The target is a DUF1540 domain-containing protein from Agrococcus.

Target sequence: MTIEQLPTVTSCSATDCGYNHDGCHAPAITVGGDGAGCATFLPLGIDGGLPKVISHVGACQRTECVHNQSALCLAGEVRIAGGQGTAHCETYEAA

Starting binder: HSPSLKEIKNFVENFLKKYFEENGISKIHQDILILDVAQKMETYKKFGLSKEVLRQLIAFLLKQYGIKDVDKIADEIIEAFEKLIQ

Predicted structure:
């Protein structure tokens, strides 16, 4: 498996995240914590994104999700939602 | 005793410091990369991410920020991490 085969983050509404510049610019996010949070989230307006990167879900700690296999996401694509200093995976579905 | 994310971050920072200096990585990118690598290592240790995927993710992340020789660095940091958690 190559990293380019991991699902892409196709949208993110957490506009207060430092990776969000009309979509996520983090190369490989980690999903984890309560509510399937985006653990990669950058608070406080820190500019962390890379200008020309396709964002992928690199790892997911929510092992109960129907898309999770060995801490990887096997969904076709992933959507992230958020606001007010948090973000979470909308594609999460507990088995 | 499993290391905390904070302990893993400190390990990653100390290990990568020389490579950040050699490759001229900004402080903002250093802090971002430390957290991101540490979270992948936490996922490996605590959530079943495979060692081979961890290696590929670390090499991929380092490469995105302009670090060279990333496959060697990824192998080295994982070997050192395994000694830490013995």
């Amino acid at each position: 498996m190559t990293i380019e085969q991991l699902p892409t983050v196709t949208s993110c509404s957490a506009t207060d995240c430092g990776y969000n510049h009309d979509g996520c610019h983090a190369p490989a996010i980690t999903v984890g914590g309560d509510g399937a949070g985006c653990a990669t989230f950058l608070p406080l307006g820190i500019d962390g994104g890379l200008p020309k990167v396709i964002s992928h879900v690199g790892a997911c700690q929510r092992t109960e999700c129907v898309h999770n296999q060995s801490a990887l996401c096997l969904a076709g694509e992933v959507r992230i939602a958020g606001g007010q200093g948090t973000a979470h995976c909308e594609t999460y579905e507990a088995a | 005793h499993s290391p905390s994310l904070k302990e893993i971050k400190n390990f990653v920072e100390n290990f990568l410091k020389k490579y950040f200096e050699e490759n001229g990585i900004s402080k903002i990118h250093q802090d971002i990369l430390i957290l991101d690598v540490a979270q992948k290592m936490e996922t490996y240790k605590k959530f079943g991410l495979s060692k081979e995927v961890l290696r590929q993710l670390i090499a991929f992340l380092l490469k995105q920020y302009g670090i060279k020789d990333v496959d060697k660095i990824a192998d080295e940091i994982i070997e050192a991490f395994e000694k830490l958690i013995q």

All structures here are computed, so every effect on binding is a prediction rather than a measurement.

What happens if we change the binder's threonine 43 to histidine? Predicted affinity falls sharply. In the starting design, Thr43 sits in helix 2 against the target's Ala59 and Gln61 and hydrogen bonds to Gln61. The mutant cannot be placed on the target with confidence, so its contacts are unknown, but an imidazole ring may be too bulky for this spot. Threonine stays.

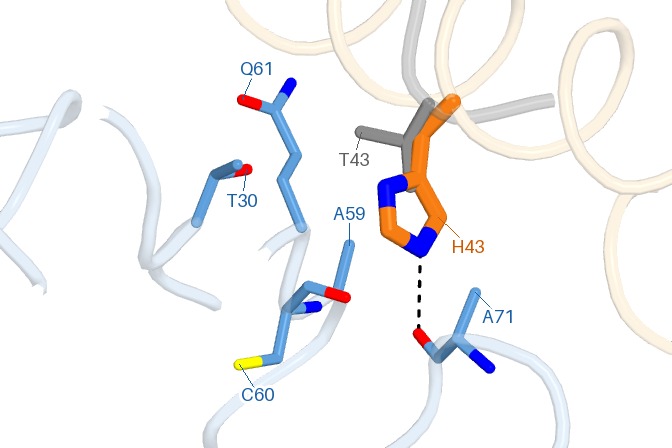
Threonine 43 to histidine near target Ala59 and Gln61, with the old side chain gray, the new one orange and target residues blue. Throughout, dashed lines are the polar contacts of just the one model drawn; the text goes by what most predictions agree on, which may be fewer bonds.

How about isoleucine 32 to glutamine, earlier in the same helix? This mutant outperforms the starting design in silico and becomes the running best. Isoleucine rests on the target's Tyr19 and Leu42. Glutamine keeps Tyr19, trades Leu42 for Gly48 and hydrogen bonds to the backbone of Gly49. Glycines leave a loop's backbone accessible, which probably rewards a side chain with a polar tip.

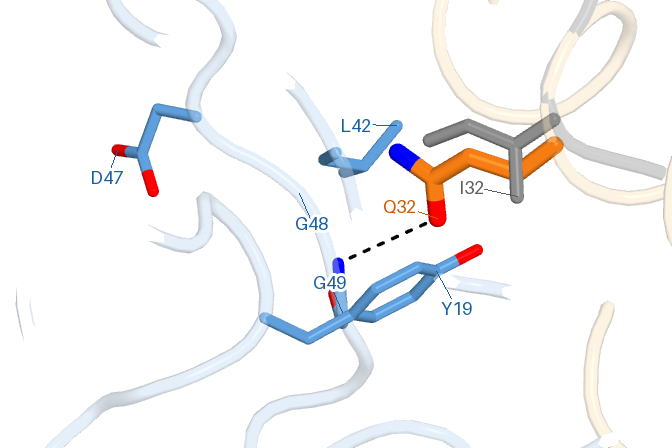
Isoleucine 32 to glutamine beside target Tyr19, Leu42, Gly48 and Gly49.

What if we combine glutamine 32 to histidine, glutamine 39 to asparagine and lysine 40 to leucine? The calculation disfavors the mutant, and we set it aside. His32 lacks the bond to the target's Gly49, while Asn39 still bonds to the Ala39 backbone. Leu40 only grazes the target, whereas lysine lies along Ala28, Gly58 and Ala59 and hydrogen bonds to Thr30 and the Ala28 backbone. Those lost bonds are plausible culprits, though we cannot divide the blame.

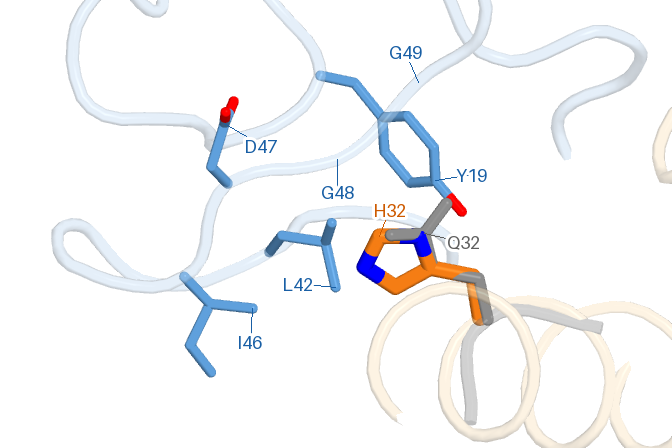
Glutamine 32 to histidine near target Tyr19, Leu42, Gly48 and Gly49.

How does glutamine 32 to histidine fare alongside aspartate 36 to phenylalanine and phenylalanine 47 to asparagine? The combination is predicted to be severely damaging and is dropped. In the running best, Asp36 brushes the target's Tyr19, Ala28 and Thr40, and Phe47 leans on Gln61 and Thr63. The mutant has no reliable placement, so crowding at 36 and lost packing at 47 remain guesses.

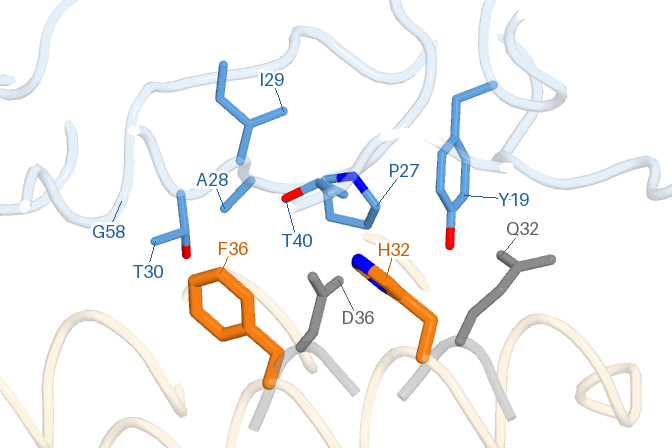
Glutamine 32 to histidine and aspartate 36 to phenylalanine, with target Tyr19, Ala28 and Thr40.

What do you expect from aspartate 31 to tyrosine, leucine 35 to arginine and glutamine 56 to methionine? Predicted affinity rises greatly, and all three enter the running best. Asp31 has no lasting contact, but Tyr31 covers the target's hydrophobic Leu42 and Ile46. Leu35 hardly reaches target Ala39, whereas Arg35 hydrogen bonds to the backbone of Ala39, Thr40 and Phe41, a natural role for a long side chain rich in donors. In helix 3, Met56 gives up glutamine's bond to the target's Met1 backbone and lies along Met1, Thr2 and Ile3. Any of these could contribute.

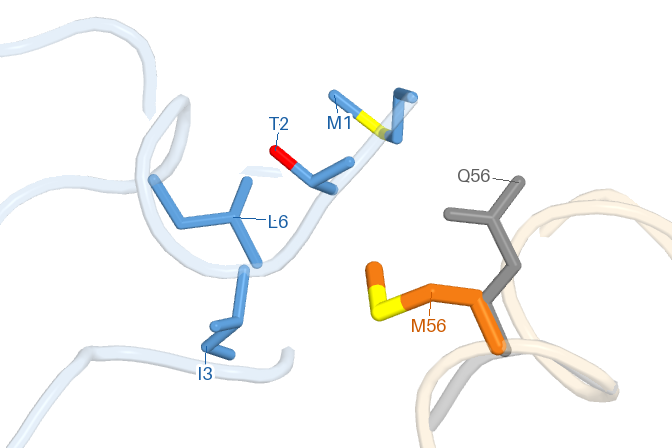
Glutamine 56 to methionine beside target Met1, Thr2 and Ile3.

Now suppose we make arginine 35 to lysine, phenylalanine 60 to isoleucine and leucine 61 to histidine: what follows? The mutant underperforms in silico, so the running best stands. Lys35 touches the target's Thr40 but retains only the Phe41 backbone bond. Ile60 still meets Ile3 and Pro27, and His61 shifts from Pro27 to Ala28. The binder's Gln32 also loses its bond to Gly49. Although new bonds appear elsewhere, keeping the charge at 35 may not make up for arginine's broader bonding.

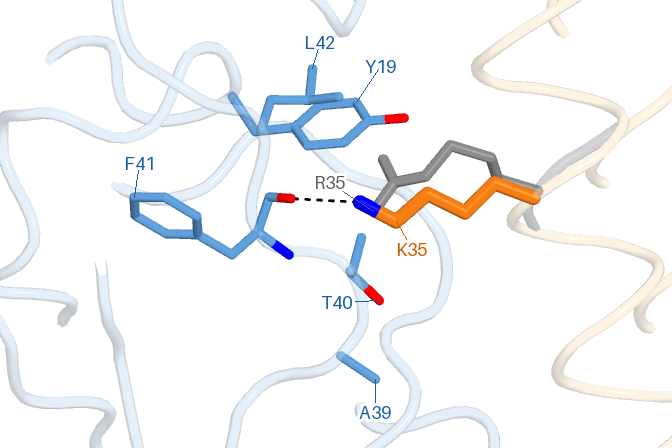
Arginine 35 to lysine beside target Ala39, Thr40 and Phe41.

Where do glutamine 32 to histidine, arginine 35 to serine and leucine 49 to phenylalanine take us? They are predicted to diminish binding drastically and are discarded. His32 again misses the Gly49 bond, and Ser35 is apparently too short to reach the target backbone that arginine holds. In the binder's loop, Phe49 adds target Ala59 to leucine's contacts with Ala71 and Leu72. The lost hydrogen bonds may outweigh that extra packing.

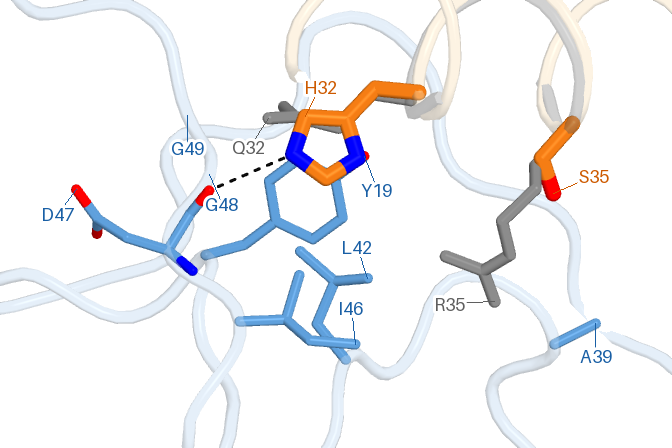
Glutamine 32 to histidine and arginine 35 to serine near target Tyr19, Ala39 and Gly49.

What does tyrosine 31 to valine do on its own? Predicted affinity falls, and tyrosine stays. The ring lies on the target's Leu42 and Ile46, whereas valine makes no sustained contact. Being hydrophobic seems insufficient if the side chain cannot span the gap.

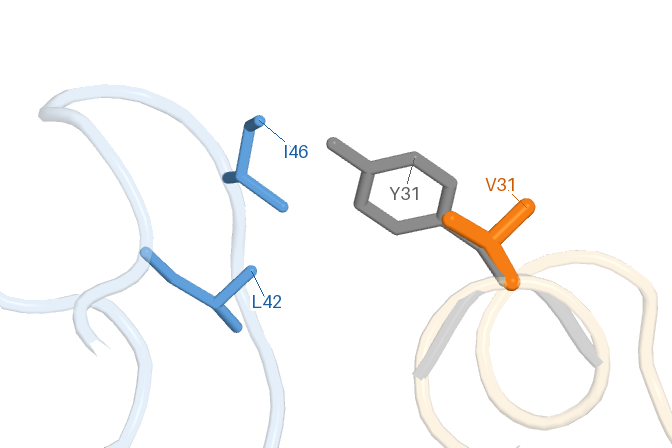
Tyrosine 31 to valine opposite target Leu42 and Ile46.

And if the binder takes aspartate 36 to glutamate, valine 53 to asparagine and alanine 59 to valine? The calculation favors this mutant, making it the running best. Longer by a methylene, Glu36 hydrogen bonds to the target's Tyr19, which aspartate only skims. Asn53 keeps valine's contact with Leu72 and replaces packing against Met1 with a bond to its backbone. Binder position 59 stays off the interface. Elsewhere, the binder's Ile28 meets Ile46, His29 bonds to the Gly49 backbone and Gln39 bonds to Thr40. The gain may be spread across these contacts.

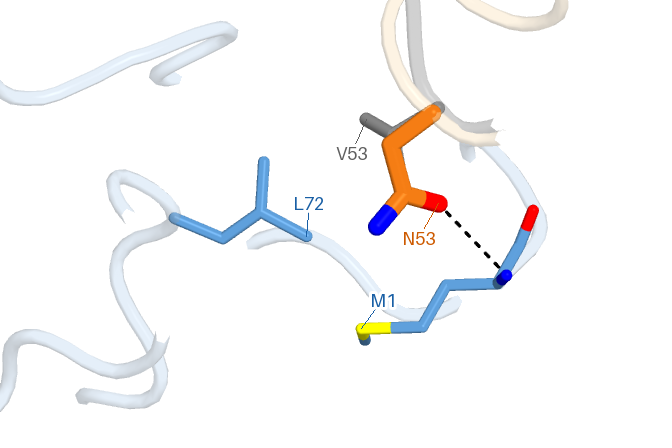
Valine 53 to asparagine beside target Met1 and Leu72.

Does phenylalanine 47 to tyrosine make a difference? The replacement is predicted to be tolerated, with essentially no change, and we keep phenylalanine. Either ring rests against the target's Gln61, and the added hydroxyl finds no evident partner.

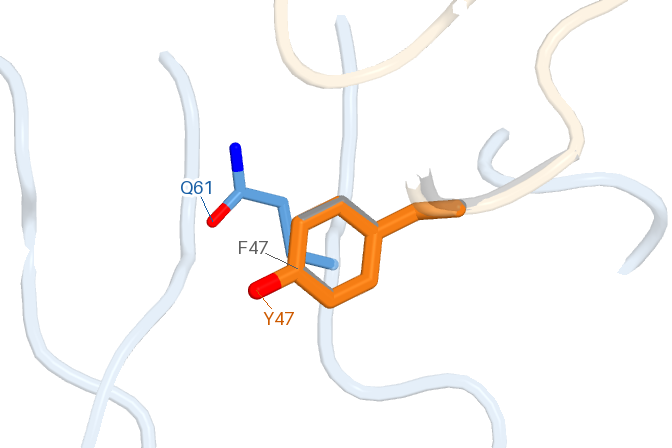
Phenylalanine 47 to tyrosine beside target Gln61.

What about histidine 29 to methionine, phenylalanine 60 to isoleucine and glutamine 64 to isoleucine? Together they underperform the running best in silico and are not kept. His29 bonds to the target's Gly49 backbone and touches Leu50, but methionine only brushes them. Ile60 holds Ile3 while losing Pro27 and Ala28, and Ile64 adds Leu50 to its Pro27 contact. The binder's Asn53 also loses its bond to Met1. The added packing presumably fails to repay these losses.

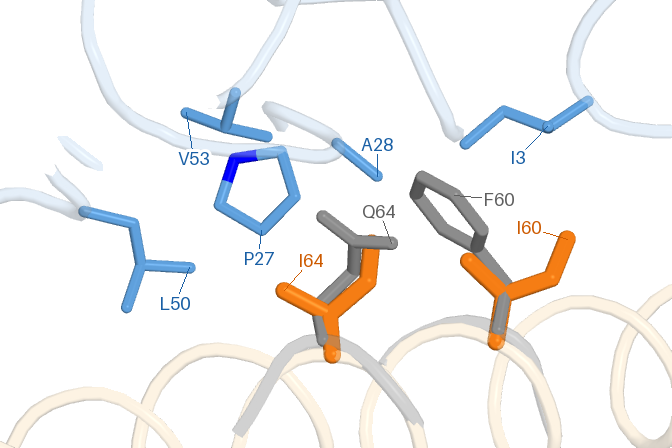
Glutamine 64 to isoleucine and phenylalanine 60 to isoleucine near target Ile3, Pro27, Ala28 and Leu50.

How does the binder respond to lysine 9 to glutamine, glutamate 21 to lysine and isoleucine 25 to valine? Predicted affinity is about level, and the running best is unchanged. These positions lie in helix 1 and the following loop, and none engages the target before or after, which likely explains the indifference.

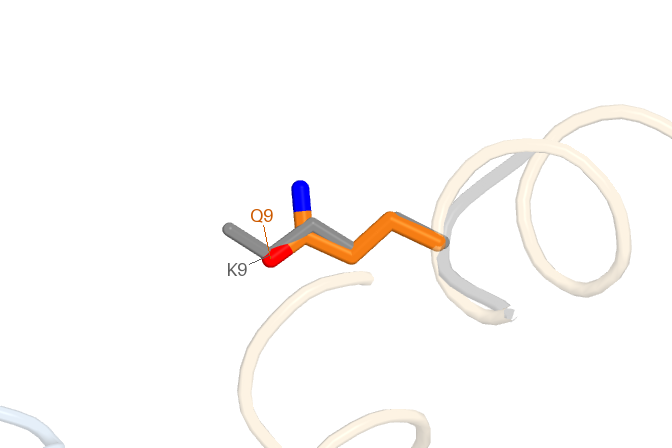
Lysine 9 to glutamine, with no target residue close enough to draw.

What comes of glutamine 32 to histidine, glutamate 42 to serine and asparagine 53 to glutamate? This set is predicted to diminish binding, so we leave it behind. His32 bonds to the target's Tyr19 and Asp47 backbone instead of Gly49. Ser42 preserves the bond to Gln61, but Glu53, whose carboxylate cannot donate as an amide does, loses the bond to Met1. The binder's Glu36 gives up Tyr19 for the Ala28 backbone, Arg35 gains Tyr19, and His29 releases Gly49. With so much rearranged, the contacts single out no cause.

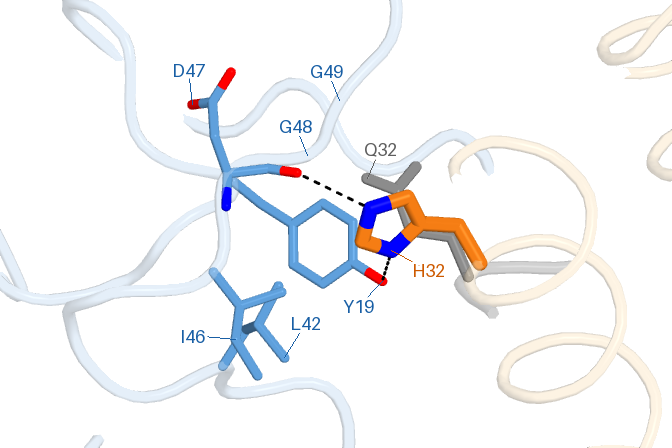
Glutamine 32 to histidine near target Tyr19, Asp47 and Gly49.

What would you predict for glutamine 39 to asparagine alone? It is tolerated in the calculation, with no clear gain or loss, and glutamine remains. The shorter amide still touches the target's Thr30 but loses the bonds to Thr40 and the Ala39 backbone. Meanwhile, the binder's Glu36 switches its bond from Tyr19 to Thr40, perhaps compensating in part. Lost hydrogen bonds need not mean lower predicted affinity.

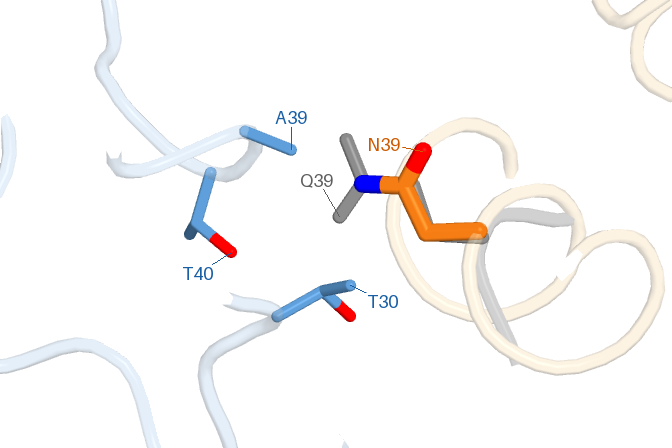
Glutamine 39 to asparagine beside target Thr30, Ala39 and Thr40.

How does glutamate 36 to isoleucine compare? The calculation disfavors it, and glutamate is retained. Isoleucine touches the target's Pro27 and Thr40 but cannot hydrogen bond to Tyr19, and the binder's His29, Phe60 and Gln64 each lose contact with a partner. This position seems to suit a flexible polar side chain better than a branched hydrophobic one.

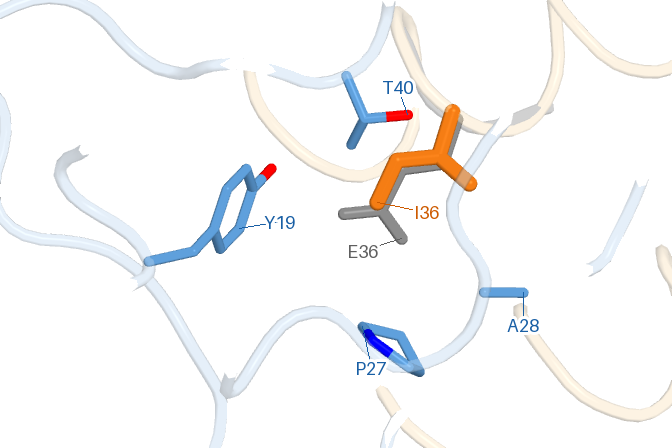
Glutamate 36 to isoleucine near target Tyr19, Pro27 and Thr40.

What is the effect of tyrosine 31 to glutamine? The replacement is predicted to be damaging and is not adopted. Tyr31 sits on the target's Leu42, while glutamine forms no stable contact. Since aspartate and valine also fail to engage here, the broad aromatic ring is probably what matters.

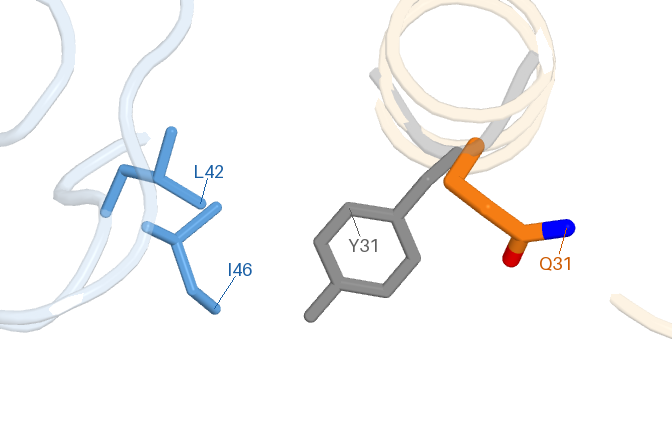
Tyrosine 31 to glutamine opposite target Leu42 and Ile46.

The best design overall far outperforms the start in silico and has a confidently modeled interface. It carries Tyr31, Gln32, Arg35, Glu36, Asn53, Met56 and Val59.

Final binder: HSPSLKEIKNFVENFLKKYFEENGISKIHQYQLIREVAQKMETYKKFGLSKENLRMLIVFLLKQYGIKDVDKIADEIIEAFEKLIQ

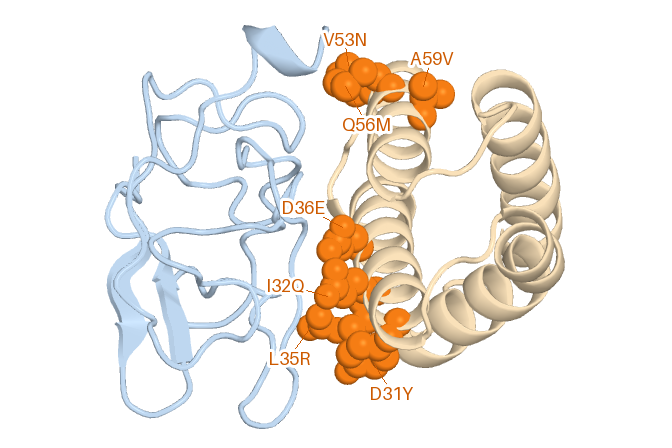
The final complex, with the target pale blue, the binder pale orange and the side chains that differ from the start as orange spheres.

So what does this target want? The predictions favor a helix 2 that offers polar side chains to the target's loops: Gln32 to the Gly49 backbone, Arg35 to the backbone from Ala39 to Phe41, and Glu36 to Tyr19. They also favor a ring at 31 over target Leu42 and a small threonine at 43 beside Gln61. Single replacements support the choices at 31, 32, 36 and 43, while the case for Arg35, and for Lys40 reaching Ala28 and Thr30, rests on combinations.

On helix 3, the favored design sets the Asn53 amide and hydrophobic Met56 against the target's N-terminus, with Phe60 over Ile3 and Pro27, though none is tested alone. There is latitude for asparagine at 39, tyrosine at 47 and changes away from the interface. The calculations argue against histidine at 43, valine or glutamine at 31 and isoleucine at 36. Less directly, they discourage histidine at 32 and shorter side chains at 35, which appear only in disfavored combinations.